Side-chain changes at the interface between a nanobody and a DUF7716 protein

A phenylalanine set among charged helical residues was the most distinctive feature of the site examined here, on a DUF7716 domain-containing protein. Its neighbors included an arginine and several aspartates and glutamates, and strand and loop residues completed the surface.

The target sequence, possibly a single domain of the protein, was: MKTIKGFDGLLVIYKELEDAMGFFVDPDFKNEINCINDATYYLSETRDEDFDMEEMEDEYKTWLDYQTFRAIIDNKLEHHPNATRDELLEAVVYYLEEDDFLD

The starting binder, a nanobody of 120 residues, was: EVQLVESGGGLVQPGGSLTLSCAASGSVSRIHEMAWYRQAPGKKRELVAGIGIFGDTDYMDSVKGRFTISRDNAKNSVYLQMNSLRAEDTAVYYCAAKQYLRYSKAKVYWGQGTLVTVSS

Co-folded model of the target and the binder:
Amino acid sequence: MKTIKGFDGLLVIYKELEDAMGFFVDPDFKNEINCINDATYYLSETRDEDFDMEEMEDEYKTWLDYQTFRAIIDNKLEHHPNATRDELLEAVVYYLEEDDFLD
Amino acid sequence: EVQLVESGGGLVQPGGSLTLSCAASGSVSRIHEMAWYRQAPGKKRELVAGIGIFGDTDYMDSVKGRFTISRDNAKNSVYLQMNSLRAEDTAVYYCAAKQYLRYSKAKVYWGQGTLVTVSS
Repeated sequence: MKTIKGFDGLLVIYKELEDAMGFFVDPDFKNEINCINDATYYLSETRDEDFDMEEMEDEYKTWLDYQTFRAIIDNKLEHHPNATRDELLEAVVYYLEEDDFLD
Repeated sequence: EVQLVESGGGLVQPGGSLTLSCAASGSVSRIHEMAWYRQAPGKKRELVAGIGIFGDTDYMDSVKGRFTISRDNAKNSVYLQMNSLRAEDTAVYYCAAKQYLRYSKAKVYWGQGTLVTVSS
């Protein structure tokens, strides 16, 4: 398990990890811009760890899997190579609300 | 709801082979992760092999080179080809699947298990 602080921390690692499964957040987390900006993210590094963390509902709340998060950012940068941090955040919020990518 | 049904277990001699199958049915969209676990009597359940929706695989060390996991996304099914079986592979094998739901939710589902016995 890796611990990542804030959305800026997610952007640092989003394409760099080989052994990454899914992101989890604290149980009181809400999918709102301020929470996404400031949250602590817990990244499962093995499939066994990911399945165990999913069953620990008092400790971890499921967020996005790593490959989906990477795909959201990659899609936005593919369409807008100079997208700002806030535009990348917008793409993540859009996916969480619409279950689709924002170009 | 998702239901997982395993098949293909049985009695086999050391050095033999078996193919396990697991089919997911019900509301099967967005099953991103599928895996085989096993549990021998008196031991903890352990991950044998896993496979993601994009075909990424992982194996426990003792089965690498002998077992192969594969997946058919169109049929929402996962398979475990087990070769060069050993007595230590005797266990109940369980299929597991993780489904991502809307609004940052997920569920893990477990099958009923299929018994594999490796004995002379």

All structures and effects on binding described here were computational predictions, not experimental measurements. Numbering is sequential along each chain and follows no antibody scheme.

In the starting model, that phenylalanine, target F51, lay against binder E33, Y37, A96, K98 and V108. Target R47 formed salt bridges with binder E33, D56 and D58, while part of CDR3 rested on target T62 and W63. Each variant was made from the best design so far and compared with it.

The change of Y to N at position 100, in CDR3, ranked lower than the starting design. The tyrosine had rested against target T62 and D65, and the smaller, more polar asparagine may have covered that surface poorly. The variant could not be placed reliably on the target, so its own contacts were unknown.

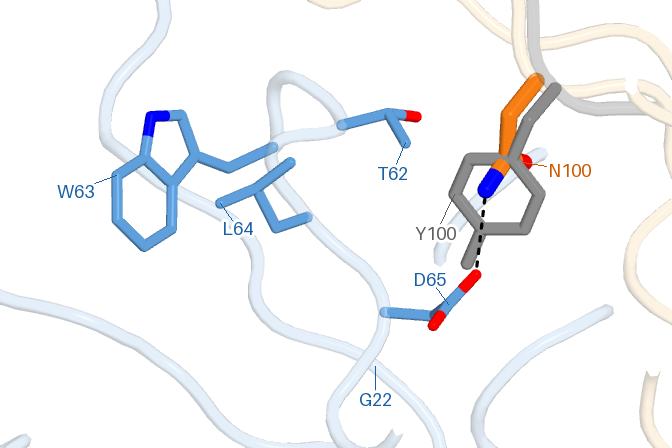
Y to N at position 100 near target T62, W63, L64 and D65, with the old side chain in gray, the new one in orange and target residues in blue. Each close-up shows one of several predicted models, with close polar atoms joined by dashes; the discussion ignores those that don't recur across predictions.

In CDR2, D to E at position 58 left the ranking essentially unchanged, and the aspartate was retained. The longer glutamate kept the salt bridge to target R47 and exchanged packing against that residue for a hydrogen bond to its backbone. Either acid could apparently reach the flexible arginine.

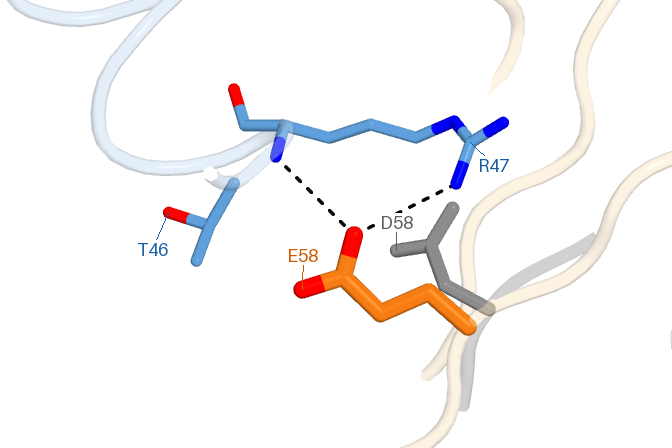
D to E at position 58, beside target T46 and R47.

A variant combining E to D at position 33, G to A at position 50 and A to L at position 97 was strongly disfavored by the calculation. Binder E33, in CDR1, had paired with target R47 and lain against M21 and F51, whereas binder G50 and A97 had only grazed R47 and F51, respectively. No dependable arrangement emerged for the variant. A shorter reach or added bulk could have been responsible, but the changes were not separated.

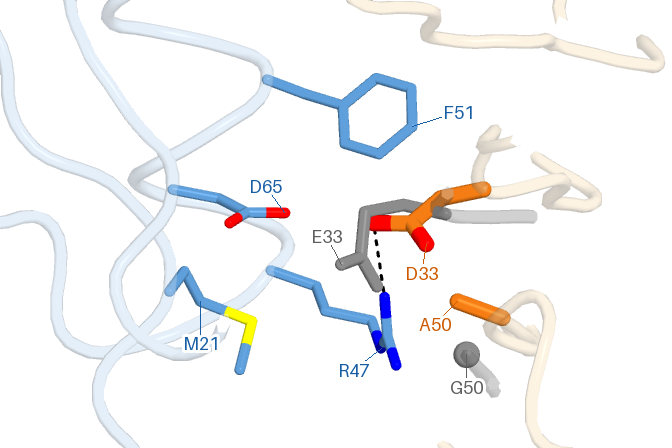
E to D at position 33 and G to A at position 50, with target M21, R47, F51 and D65.

On its own, E to R at position 33 produced a large predicted loss. The binding geometry was uncertain, but the change put a positive charge where an acid had met target R47, making repulsion between the arginines a plausible cause.

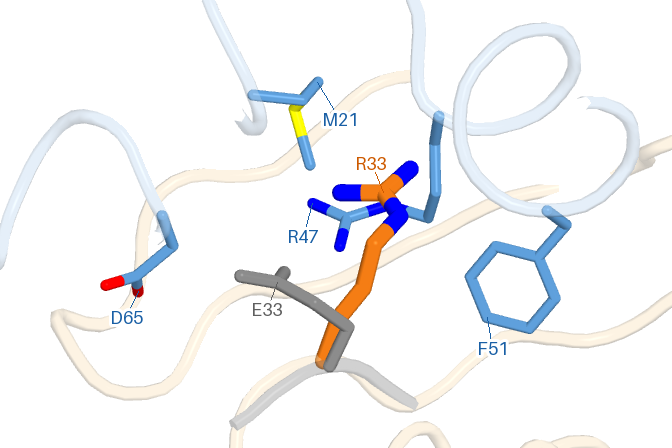
E to R at position 33, with the variant overlaid on the earlier design's pose beside target M21, R47, F51 and D65.

The combination of G to A at position 50, I to F at position 51 and G to N at position 52 ranked lower. All three original CDR2 residues had made only marginal contact with target R47, and each replacement was larger. The loop may have been crowded or reshaped, although the variant gave no trustworthy model and no single change could be blamed.

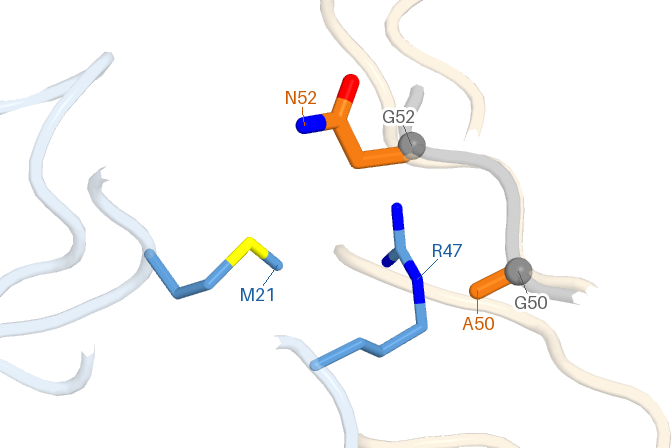
G to A at position 50 and G to N at position 52, overlaid on the earlier design's pose with target M21 and R47.

Changing K to D at position 98 was expected to reduce affinity sharply. This CDR3 lysine had lain along target F51 and formed salt bridges with D50 and E54, its hydrocarbon stem suiting the ring and its charged tip the acids. Aspartate offers neither feature and was probably repelled, though its position could not be modelled with confidence.

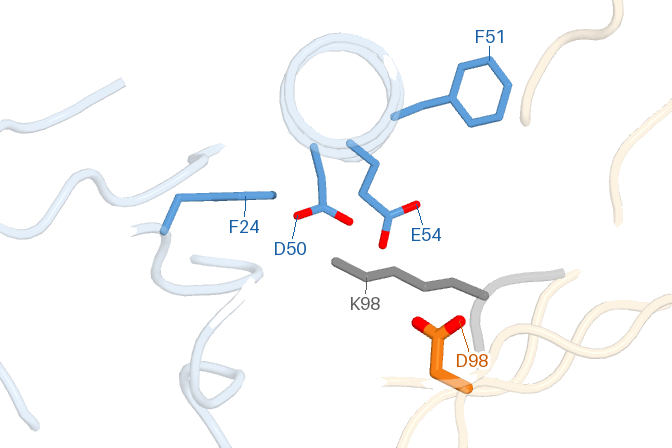
K to D at position 98, among target F24, D50, F51 and E54.

Changing S to D at position 104, in CDR3, was favored by the calculation, and this variant became the best design so far. The serine had hydrogen-bonded to target N31 and touched W63, whereas the aspartate lay against target K61. An acid may suit the vicinity of that lysine, although no salt bridge was modelled. Elsewhere, binder H32, F54 and Y100 gained packing with target D65, A71 and L64, respectively. Binder E33 and L47 lost their packing with target F51 and D48, and binder D56 lost its salt bridge to R47, so the benefit was not necessarily local.

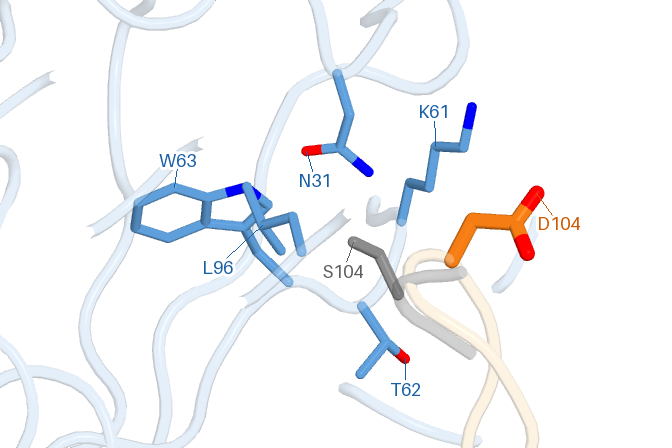
S to D at position 104, with target N31, K61, T62, W63 and L96.

With D104 in place, I to Q at position 51 ranked lower and was not kept. Both side chains only brushed target R47. The contacts just lost by binder E33, L47 and D56 returned, while binder H32, Y37 and F54 lost their packing with target D65, F51 and A71. Direct contact did not explain the result. Isoleucine at this position commonly faces the nanobody core, so a polar replacement may have unsettled CDR2.

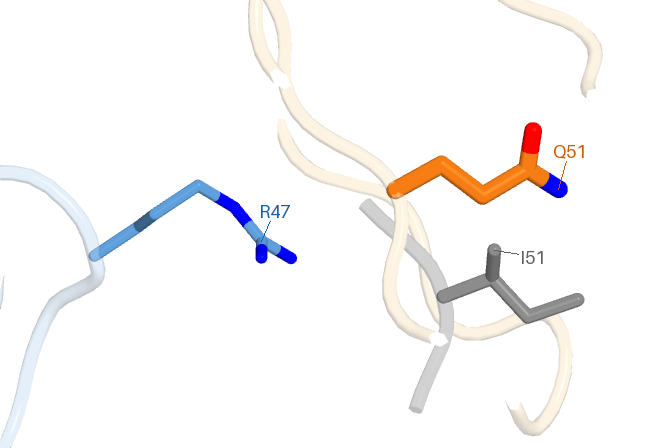
I to Q at position 51, shown with target R47.

A change of Y to P at position 103 gave a large predicted gain and was carried forward. The CDR3 tyrosine had lain against target N31, but the proline met target Y95 and D99. Proline packs well against aromatic rings and restricts the backbone, and either property may have helped seat the loop. Binder E33, L47 and D56 recovered their contacts with target F51, D48 and R47. Target D65 lost its hydrogen bond and packing with binder H32, but was also relieved of the nearby like charge of binder E33.

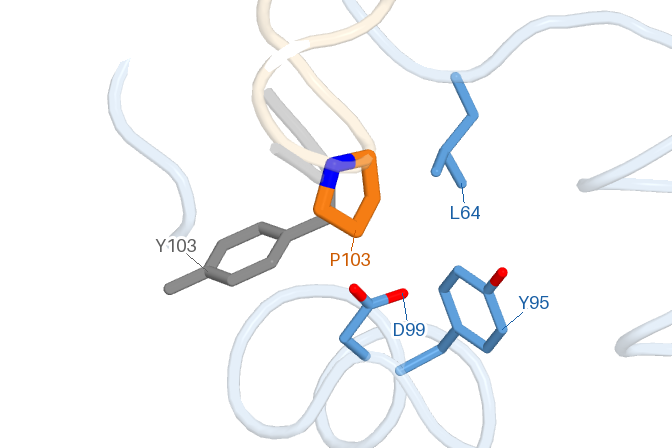
Y to P at position 103, with the old binder overlaid on the new pose near target L64, Y95 and D99.

Further along CDR3, A to S at position 106 ranked far lower. The alanine had scarcely reached target E54 and T62, whereas the serine hydrogen-bonded to both, and the backbone of binder K107 also bonded to E54. However, binder K98 lost its packing against target D50 and E54, as did binder V108 against E55. The new polar contacts may have come at the expense of a more valuable fit against the helical surface.

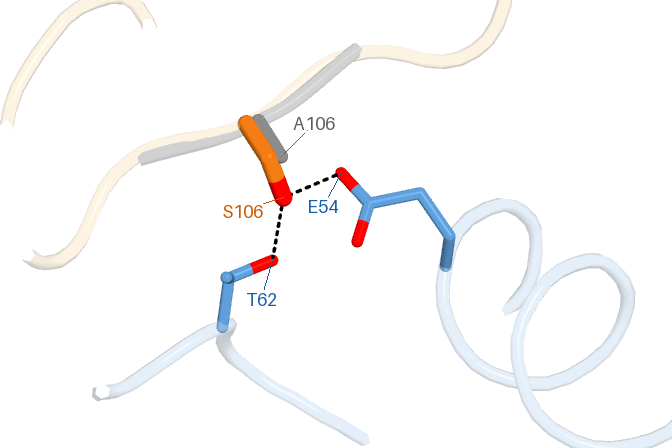
A to S at position 106, beside target E54 and T62.

A change of D to S at position 58 made little difference to the ranking, and the best design so far stood. A hydrogen bond to target R47 replaced the salt bridge and packing, while binder H32 regained its hydrogen bond to target D65 and binder L47 came against the arginine. A charge at position 58 thus seemed dispensable, perhaps because binder E33 and D56 still supplied one.

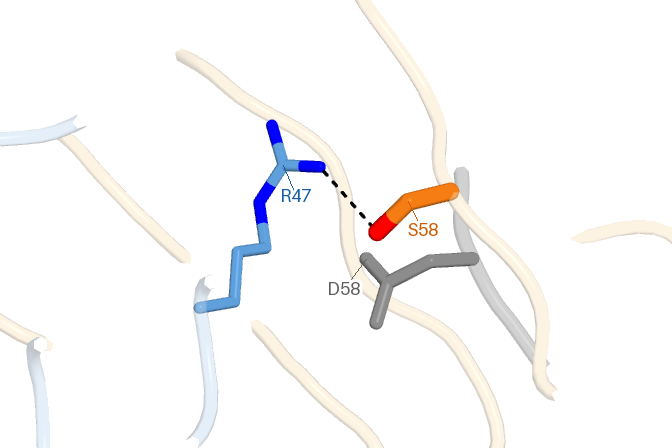
D to S at position 58, next to target R47.

Together, E to M at position 33, Y to L at position 100 and K to E at position 105 were expected to enhance affinity, and all three entered the best design so far. Methionine gave up the salt bridge to target R47 and the contact with M21, lying instead across R47, D50 and F51. A flexible, neutral chain may suit a spot bordered by a ring and by both kinds of charge. Binder L100 touched target D65 more lightly than the tyrosine had, position 105 stayed at the fringe of target T62, and binder K98 lost its packing with D50. The credit could not be assigned to any one change.

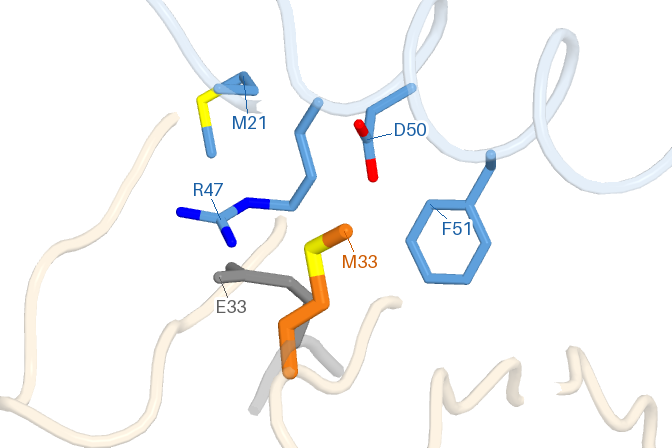
E to M at position 33, with target M21, R47, D50 and F51.

A variant carrying R to Y at position 30, A to L at position 97 and D to H at position 104 showed a large predicted loss. Binder R30, in CDR1, had formed a salt bridge with target D99, and the tyrosine found no consistent partner. Binder D104 by then hydrogen-bonded to target N31 and rested against W63 and L96, and histidine preserved only the packing. Leucine, like alanine, hardly touched target F51. The missing polar interactions offered a likely explanation, although strain from the leucine could not be excluded.

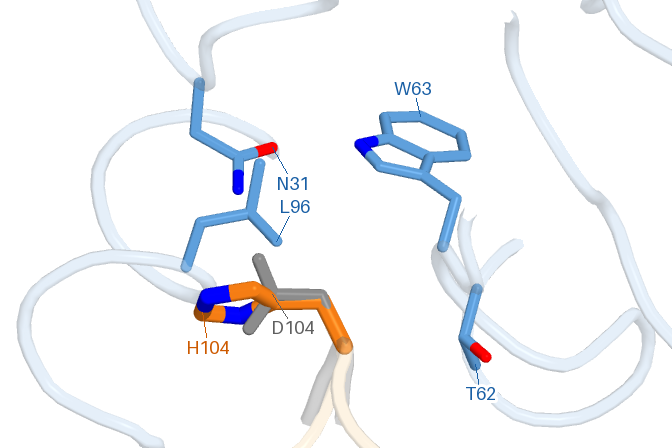
D to H at position 104, with target N31, T62, W63 and L96.

The single change of G to I at position 50 was heavily disfavored by the calculation. The glycine had sat at the edge of target R47, and the variant yielded no reliable complex. There may have been too little room for a branched side chain where the arginine approached CDR2.

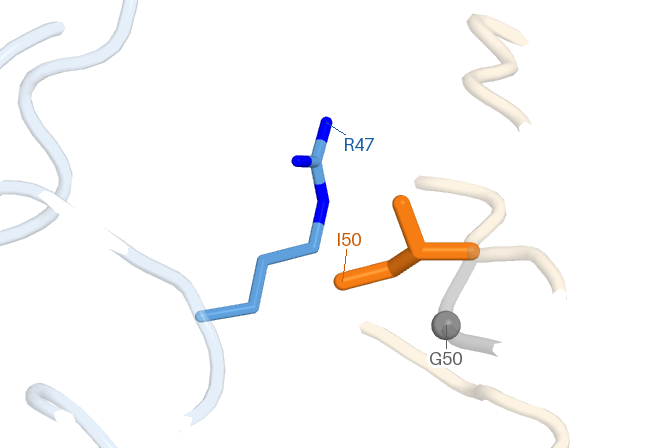
G to I at position 50, shown with target R47.

Nearby, G to A at position 52 ranked far lower. The glycine's faint contact with target R47 disappeared, and binder M33 no longer lay against target D50. So large an effect from a methyl group suggested either tight space or a backbone conformation that suited glycine.

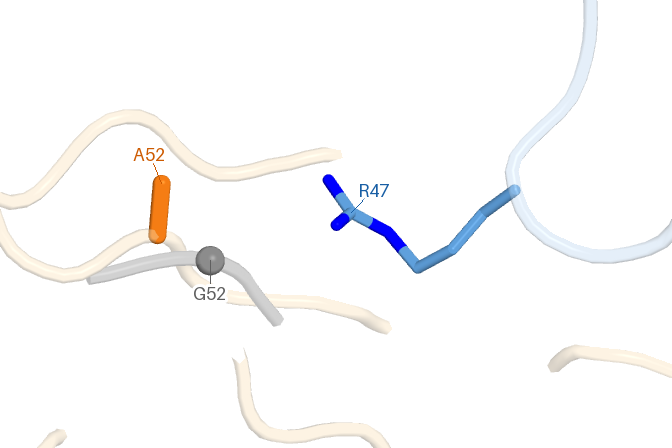
G to A at position 52, shown with target R47.

Changing A to Y at position 106 was expected to reduce affinity greatly. Unlike the alanine, the tyrosine packed against target T62 and hydrogen-bonded to D65. Binder P103 also gained contact with target L96, while binder M33 lost its packing with D50. As with serine, added contacts accompanied a poorer outcome, suggesting that side chains larger or more polar than alanine disturbed the fit elsewhere.

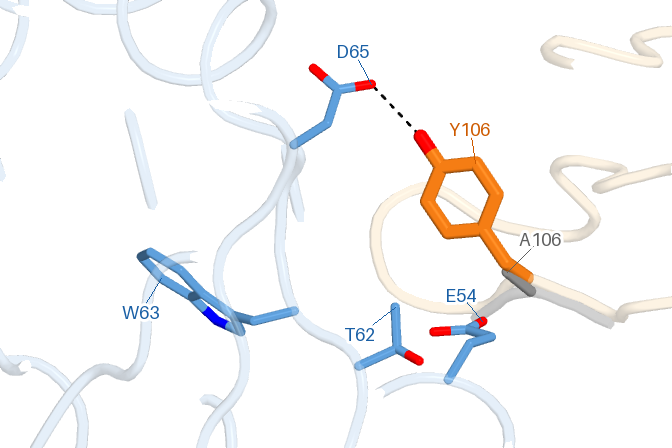
A to Y at position 106, among target E54, T62, W63 and D65.

In CDR2, D to R at position 56 brought a large predicted loss. The aspartate's salt bridge with target R47 gave way to one between the new arginine and target D19, along with a backbone hydrogen bond to R47. Binder M33 again lost its packing with target D50. The new pairing apparently did not compensate for replacing a partner of R47 with a like charge.

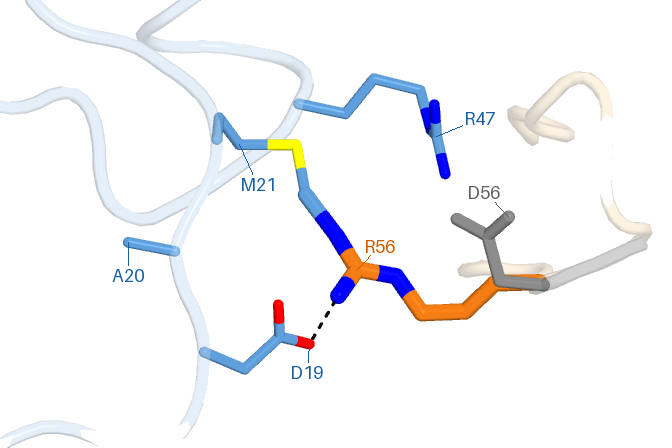
D to R at position 56, with target D19, A20, M21 and R47.

The best design overall ranked far higher than the start and had a confidently predicted interface. It carried E to M at position 33, Y to L at position 100, Y to P at position 103, S to D at position 104 and K to E at position 105.

Its sequence was: EVQLVESGGGLVQPGGSLTLSCAASGSVSRIHMMAWYRQAPGKKRELVAGIGIFGDTDYMDSVKGRFTISRDNAKNSVYLQMNSLRAEDTAVYYCAAKQLLRPDEAKVYWGQGTLVTVSS

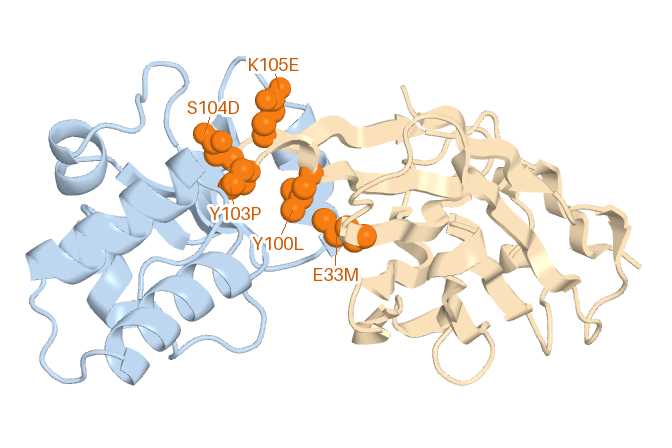
The whole final complex, with the target in pale blue, the binder in pale orange and the side chains that differ from the start as orange spheres.

Taken together, the predictions favored a binder that surrounded target F51 with nonpolar surface and matched the charges around it. In the final model, binder M33, A35, Y37, A96, K98 and V108 enclosed the ring, and the long, positive K98 also paired with target D50 and E54. The binder framework took part, with Y37 hydrogen-bonding to target D48, and R45 and W110 engaging target E55. Beside target R47, the calculation preferred aspartate to arginine at position 56, while position 58 accepted either acid or serine. In CDR3, the individually supported gains were proline at position 103, against target Y95 and D99, and aspartate at position 104, finally against target N31, W63 and L96. A neutral chain at position 33 and an arginine at position 30 facing target D99 were supported only by combined changes.

The predictions argued against positive residues at binder positions 33 and 56, an acid at position 98, and polar amides at positions 51 and 100. They also favored keeping glycine at positions 50 and 52 and alanine at position 106, where the small residues made little contact with the target, yet every variant that enlarged them ranked lower.